The chemical problem at this site is how to cover a helical surface where exposed aromatic and aliphatic side chains lie among charged ones, burying the former without stranding the latter. The target is kinesin light chain from Bdelloidea, possibly a single domain of it, and the binder is an 84-residue minibinder. All structures and binding effects described here are computed rather than measured.

Target: MGDYSKALEFYEKAHQIFEKALPSNHPGLASSYNNIGEVYRDMGDYSKALEFYEKSLKIREKALPSNHPDLATSYNNIGSVYDKMGDYSKALDFYEKALKIYEKALPPNYPNLSISYGNIGQVYNNMGNYFKALSFLEEALAIQQKTLPPSHPHIKETIRRINNVKKV

Starting binder: MRRSPELDRLFDEVERLAEEVIRLARRRRRGGISPEILALAADFRDAIRALRGRPPLDPEYEEQEKEIAREAREVLREMLRELR

Predicted structure:
């Protein structure tokens, strides 16, 4: 528990300094809010994680084009918290927003696309929709196999997820 | 209008500390919170550079910039202690 506590201490001290140093819509403030949100998410404080992720998202929505990858990162982060909270409907809403951005902004078969498909597949598995879960997980695997070495950790994890769905 | 030599020295010191933290965090990649410290030190360096890139305003604003730089220096020194 010391690692989270120390990291949060540094992030909060730095955030207070950045608030004084940077304009209110500066991308550095969005990154600072996001980093604090990530620590709270890893600690299991989902209410605070969402609070800080939403502050980050508000800055990015005002400052960035609608297809910017950093917006997709914010949507993925919020989706992951809703997934951990069991709010799968909201998790899917945010993950699909991220996927739409990645589809417009990135080349086909880019790794972020496979991560999005994997996340969506996992949520459908948690909801008990195993047909859709397999569909998205197999798409993630197809992309990963085209772009990554066979021993890559992402491939291993995706295969594990597929096998878990098939055992149900 | 120009910033005082004292403020320029503080900004220089903060940037140097941030670079040292980055260097040490990269060397100790396995330990503790090194990735978080590395990311934060890079953010401090970039924030100070952004602040330095603005035209200075009035003397009251310069005292605020000095206070910001001193606070950043203190946090960066704490980060160095954590890495060592």
């Amino acid at each position: 528990m010391g690692d989270y506590s120390k990291a949060l201490e540094f992030y909060e001290k730095a955030h207070q300094i950045f608030e004084k140093a940077l304009p209110s819509n500066h991308p550095g403030l969005a990154s600072s809010y996001n980093n604090i949100g990530e620590v709270y998410r890893d600690m299991g404080d989902y209410s605070k994680a969402l609070e800080f992720y939403e502050k980050s998202l508000k800055i990015r929505e005002k400052a960035l084009p609608s297809n910017h990858p950093d917006l997709a990162t914010s949507y993925n982060n919020i989706g992951s918290v809703y997934d951990k909270m069991g709010d799968y409907s909201k998790a899917l809403d945010f993950y699909e927003k991220a996927l739409k951005i990645y589809e417009k902004a990135l080349p086909p078969n880019y790794p972020n696309l496979s991560i999005s498909y994997g996340n969506i597949g996992q949520v459908y598995n948690n909801m008990g929709n195993y047909f859709k879960a397999l569909s998205f997980l197999e798409e993630a695997l197809a992309i990963q196999q085209k772009t990554l070495p066979p021993s890559h950790p992402h491939i291993k994890e995706t295969i594990r997820r597929i096998n878990n769905v098939k055992k149900v | 209008m120009r910033r005082s030599p004292e403020l320029d020295r503080l900004f220089d010191e903060v940037e140097r500390l941030a670079e040292e933290v980055i260097r040490l965090a990269r060397r100790r990649r396995r330990g503790g919170i090194s990735p978080e410290i590395l990311a934060l030190a890079a953010d401090f360096r970039d924030a100070i550079r952004a602040l330095r890139g603005r035209p200075p305003l009035d003397p009251e604003y310069e005292e605020q910039e000095k206070e910001i730089a001193r606070e950043a220096r203190e946090v960066l020194r704490e980060m160095l202690r954590e890495l060592r």

The binder's second and third helices lie against the target's Phe10, Tyr11, Ala14, Ile17, Phe18 and Ala21, while binder Glu71 and Glu78 form salt bridges with target Lys20 and Lys13. Edits are always to the binder, and each candidate is built on the best design so far, the template.

The first candidate is the mutant Ile33Leu/Ala47Leu/Val75Tyr/Glu82Asp; predicted binding is diminished. On helix 2, Leu47 extends from target Phe18 to Ala21 and Leu22, but Leu33 loses target Asp3. On helix 3, Tyr75 hydrogen-bonds to the target's Phe10 backbone, while the shorter Asp82 leaves target Lys6 and only grazes Phe10. The losses may outweigh the gains.

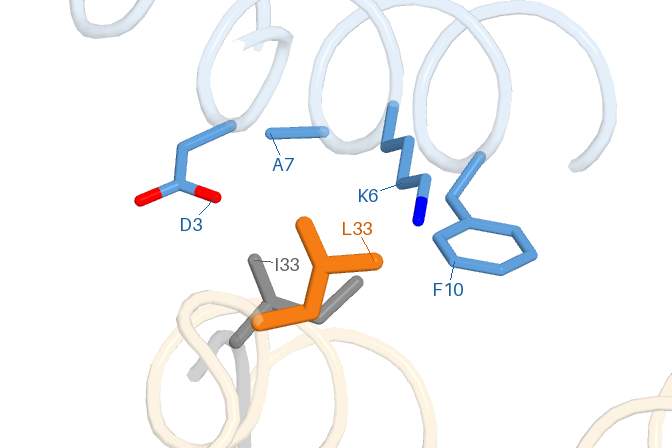
Ile33Leu beside target Asp3, Lys6, Ala7 and Phe10, with the old side chain gray, the new one orange and target residues blue. The close-ups each come from a single predicted structure, whose polar contacts are dashed; the description keeps to bonds found in a majority of the models.

In the Glu36Gln/Arg54Lys variant, predicted recognition is about equal to the template's. Gln36 stays against target Ala7 and Tyr11, adding a hydrogen bond from its backbone to Tyr11. In the loop, Lys54 loses arginine's hydrogen bond to the target's Ala21 backbone. These changes may cancel, or both may matter little. The template stays.

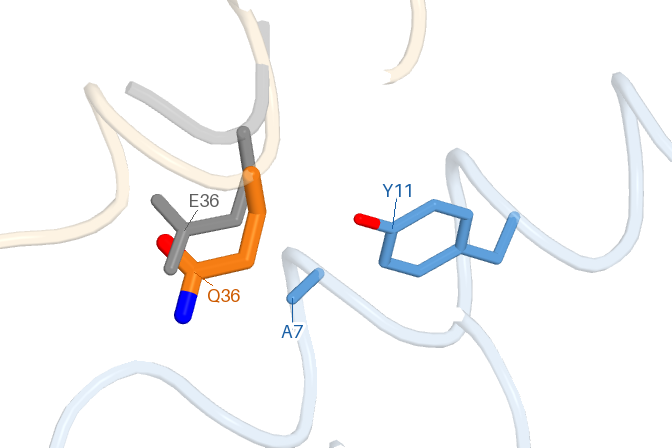
Glu36Gln with target Ala7 and Tyr11.

Versus the template, Glu36Gln/Ala72Arg/Glu78Arg is predicted to bind far worse. No reliable complex emerges, so the new contacts are unknown. Gln36 was tolerated before, which directs suspicion to helix 3: Arg78 puts a positive charge where glutamate paired with target Lys13, and Arg72 adds bulk near target Ile17.

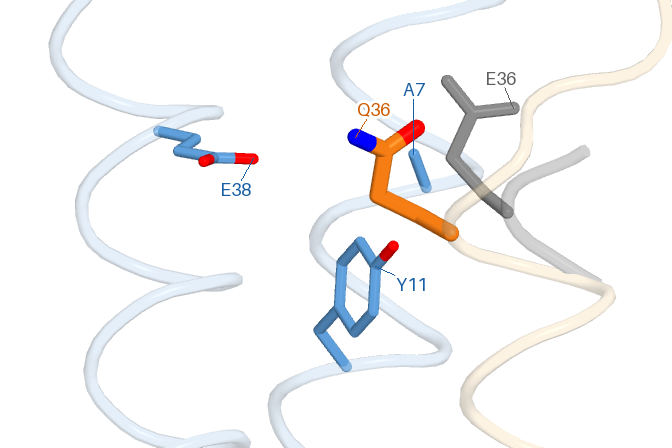
Glu36Gln, laid onto the template's pose, with target Ala7, Tyr11 and Glu38.

As a variant of the template, Asp43Ala/Ile68Leu/Glu78Phe is a far weaker predicted binder. Its placement is uncertain. Phe78 cannot form the salt bridge to target Lys13, and the other edits reshape side chains that touched target Phe18, Lys20 and Ala21, so any of them could contribute.

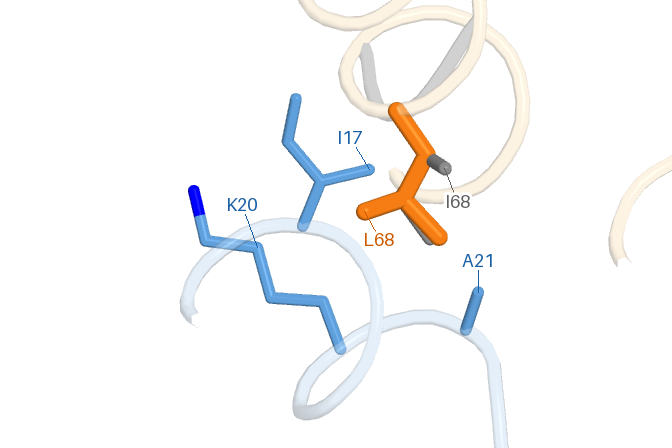
Ile68Leu, laid onto the template's pose, with target Ile17, Lys20 and Ala21.

For the mutant Leu40Met/Leu51His/Glu71Ser, computed binding is greatly diminished. The model finds no dependable arrangement. The original leucines covered target Phe10, Tyr11 and Ala21, and serine has neither the length nor the charge to replace Glu71 opposite target Lys20.

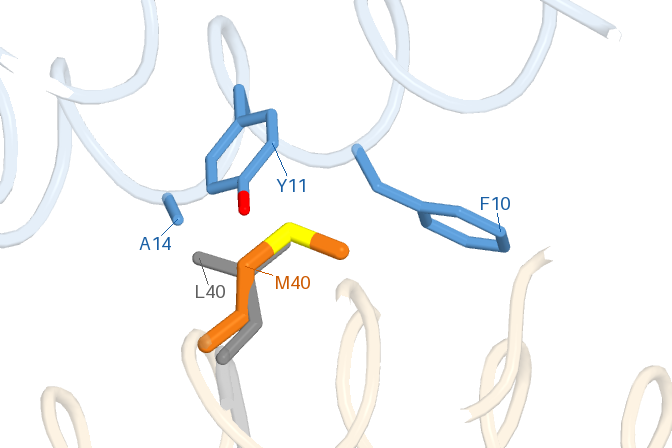
Leu40Met with target Phe10, Tyr11 and Ala14.

In the Ile33Val/Ala47Val/Ile68Phe/Glu78Asp variant, predicted recognition is much poorer. With the docking unresolved, I can only speculate. Asp78 keeps the charge but may fall short of target Lys13, and Phe68 may crowd target Lys20 and Ala21.

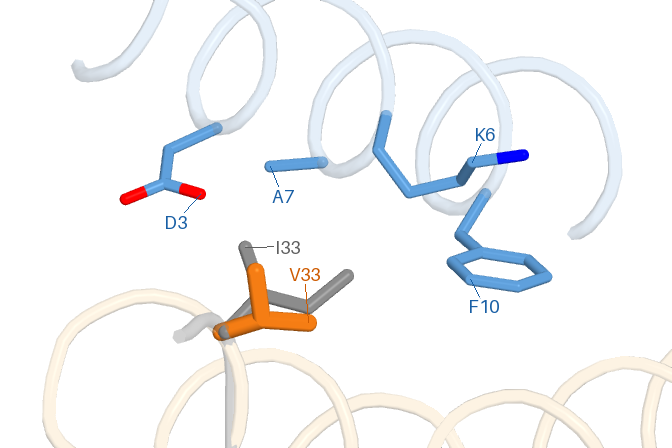
Ile33Val, laid onto the template's pose, with target Asp3, Lys6, Ala7 and Phe10.

Versus the template, Glu71Met/Val75Asp is expected to bind far worse. Again the binder cannot be placed with confidence. Met71 removes the partner of target Lys20, while Asp75, though near target Lys13, brings a charge to a largely nonpolar face where shedding its water could be costly.

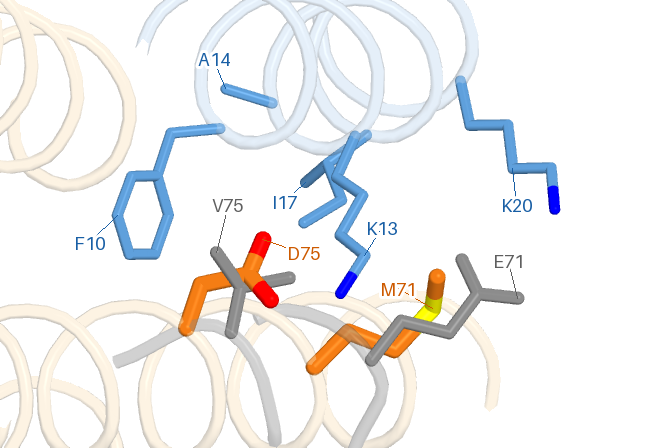
Glu71Met and Val75Asp with target Phe10, Lys13, Ile17 and Lys20.

As a variant of the template, Glu36Arg/Ala47Met is a stronger predicted binder. Arg36 retains target Ala7 and Tyr11, hydrogen-bonds to Tyr11 through its backbone, and forms a salt bridge with target Asp42. Where alanine met only target Phe18, the flexible Met47 also reaches Ile17, Ala21 and Leu22. Better charge matching and fuller nonpolar burial are both plausible causes, and both edits enter the template.

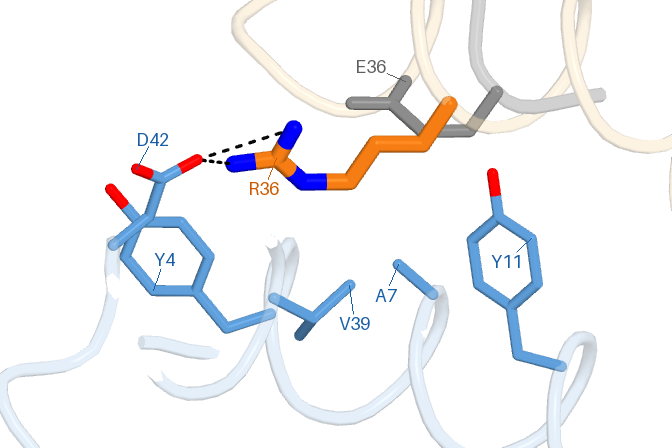
Glu36Arg with target Ala7, Tyr11 and Asp42.

The mutant Arg54Val/Met79Trp has sharply diminished predicted binding. Val54 loses the hydrogen bond to target Ala21, and Trp79 meets target Phe10 as methionine did, while binder Ile37 comes away from that ring. Since Lys54 gave up the same bond in a tolerated candidate, I suspect tryptophan's bulk, though valine is not cleared.

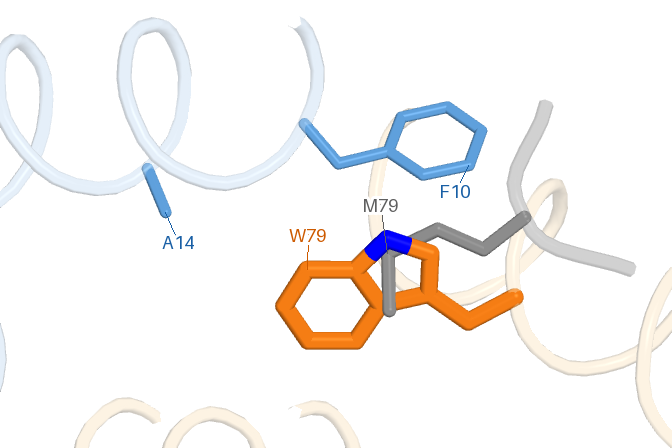
Met79Trp with target Phe10 and Ala14.

In the Arg36Glu/Leu40Trp/Glu67Asp/Glu78Lys variant, modelled recognition is far poorer. Glu36 now faces target Asp42 with like charge, and Lys78 loses the bridge to target Lys13. Trp40 spreads toward target Ser32 and Asn35 but leaves Phe10, as do binder Ile37 and Met79. Asp67 makes no lasting contact. Both charge pairing and coverage of the ring appear to suffer.

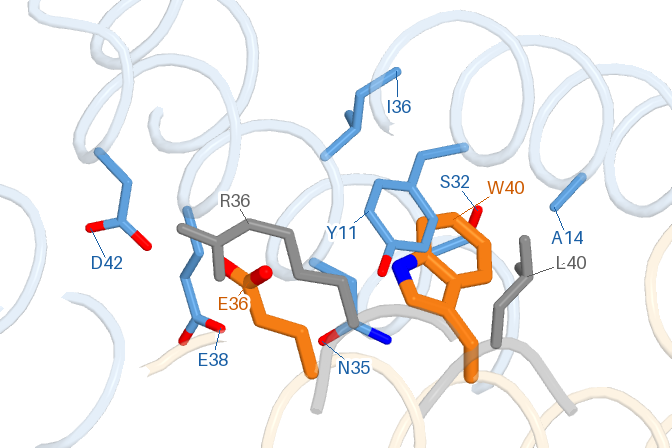
Leu40Trp and Arg36Glu with target Tyr11, Ser32, Asn35 and Asp42.

Versus the template, Gly32Tyr/Ile33Leu/Asp43Gln is predicted to bind better. The loop glycine scarcely reached target Asp3, whereas Tyr32 lies against Asp3, Tyr4 and Ala7 and hydrogen-bonds to Asp42. Leu33 adds target Asp3 and Ala7 to its Lys6 contact. Gln43 keeps target Phe18 and a hydrogen bond to Asn35, losing one to Ser31. Tyrosine's new footprint is the likeliest benefit, although it is not isolated. All three edits carry forward.

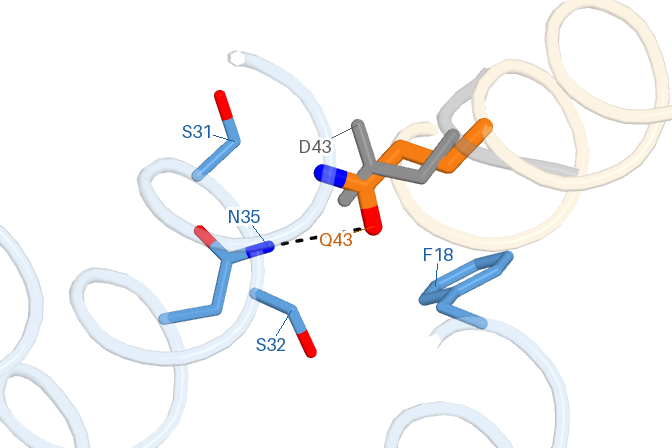
Asp43Gln with target Phe18, Ser31 and Asn35.

As a variant of the template, Tyr32His/Leu40Trp/Leu51Val/Ile68Gln is a much weaker predicted binder. It yields no trustworthy structure. Histidine may not reach target Asp42, tryptophan again replaces a central leucine, and the nonpolar side chains around target Ala21 become smaller or polar.

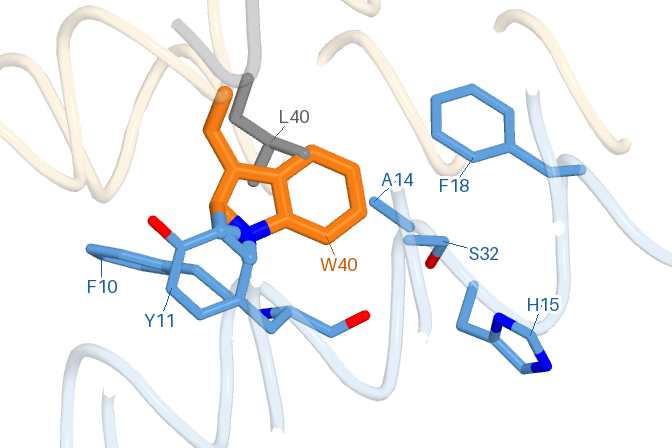
Leu40Trp with target Phe10, Tyr11, Ala14 and Phe18.

For the mutant Leu33Lys/Gln43Tyr/Leu51Ile/Glu78Gln, predicted binding is greatly diminished. Lys33 keeps only target Asp3, and Ile51 shifts from target Ala21 to Phe18. Tyr43 touches more of the target, but trades the Asn35 hydrogen bond for one to the Gly28 backbone. Gln78 hydrogen-bonds to target Lys13, probably a poor substitute for a salt bridge.

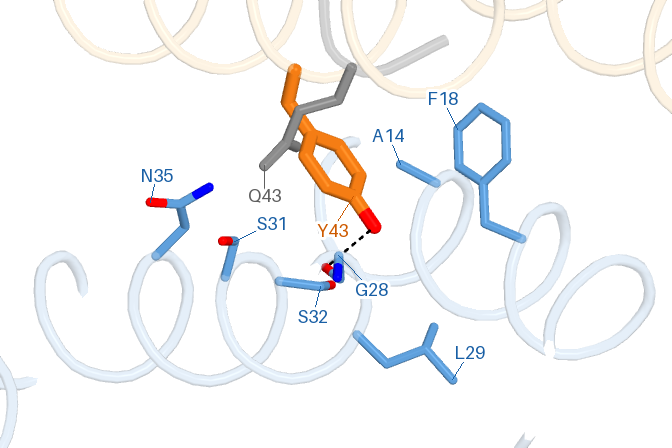
Gln43Tyr with target Phe18, Gly28, Ser31 and Asn35.

In the Tyr32Val/Arg36Ile/Gln43Leu variant, computed recognition is poorer than the template's. These aliphatic side chains all touch the target, with Ile36 reaching Val39 and Leu43 reaching Leu22 and Leu29. However, the hydrogen bonds to target Asp42 and Asn35 disappear, along with arginine's salt bridges to Glu38 and Asp42. This edge seems to need polar partners.

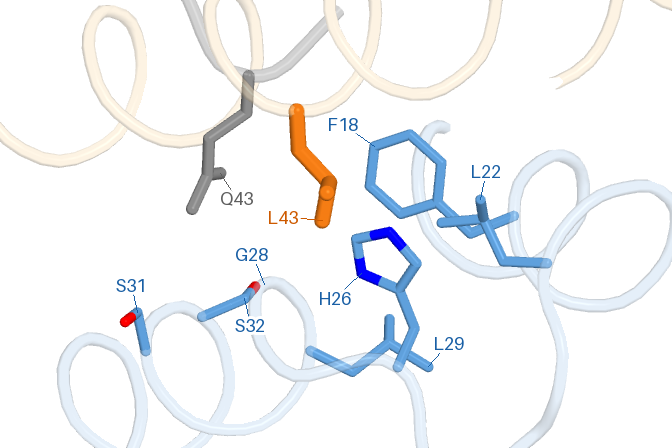
Gln43Leu with target Phe18, Leu22, Gly28 and Leu29.

Versus the template, Leu33Glu/Gln43Glu/Met47Leu/Glu82Asp is predicted to bind worse. Glu43 and Asp82 preserve their predecessors' contacts. Glu33 disengages, perhaps repelled by target Asp3, and Leu47 exchanges target Ile17 for Leu22, so these two are the more visible suspects.

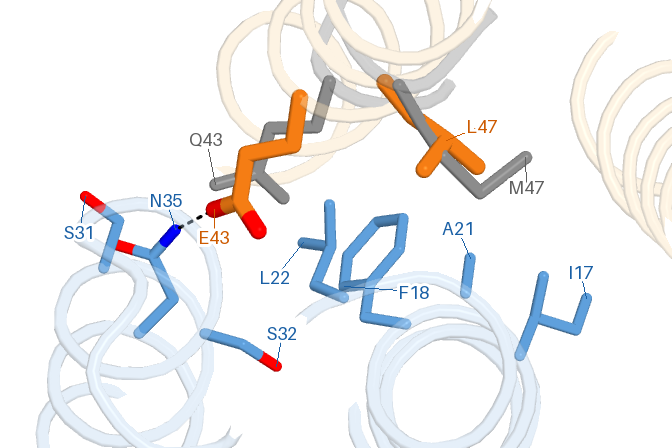
Gln43Glu and Met47Leu with target Ile17, Phe18, Leu22 and Asn35.

As a variant of the template, Ile37Leu/Ala39Ile/Arg49Ala/Met79Ala is a stronger predicted binder. Leu37 and Ala79 both remain against target Phe10, which binder Val75 now joins. Ile39 only brushes target Tyr11 and Asn35, and position 49 stays clear of the target. A smaller residue at 79 may let the helices settle around the ring, but the contacts do not clearly explain the gain. These edits are kept.

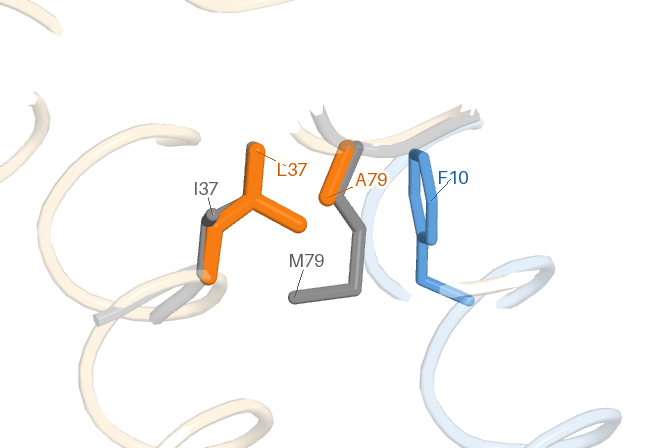
Ile37Leu and Met79Ala with target Phe10.

That candidate is the best overall, with a confidently modelled interface and far better predicted binding than the starting design.

Final binder: MRRSPELDRLFDEVERLAEEVIRLARRRRRGYLSPRLLILAAQFRDMIAALRGRPPLDPEYEEQEKEIAREAREVLREALRELR

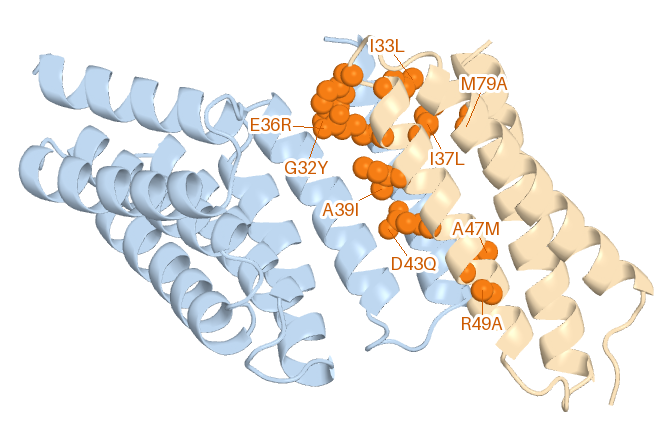
The final complex, with the target pale blue, the binder pale orange and side chains that differ from the start as orange spheres.

The predictions favor a nonpolar core with matched polar partners around it, although edits always came in groups and individual preferences remain inferences. Binder Leu37, Leu40, Val75 and Ala79 surround target Phe10 with small or medium side chains. Binder Phe44 and Met47 cover target Ile17 and Phe18, while Leu51 and Ile68 flank target Ala21. At one edge, the favored binder residues are Tyr32 and Arg36 for target Asp42, a nonpolar Leu33 beside target Ala7, and Gln43 for target Asn35. Along helix 3, they are glutamates at 71, 78 and 82, facing target Lys20, Lys13 and Lys6.

The changes to avoid are those seen only in candidates with poorer predicted binding: tryptophan at binder position 40 or 79, charge at 33 or 75, and the tested replacements of Leu51, Ile68, Glu71 and especially Glu78. Extra contact that costs a polar pairing generally looks like a poor trade on this target.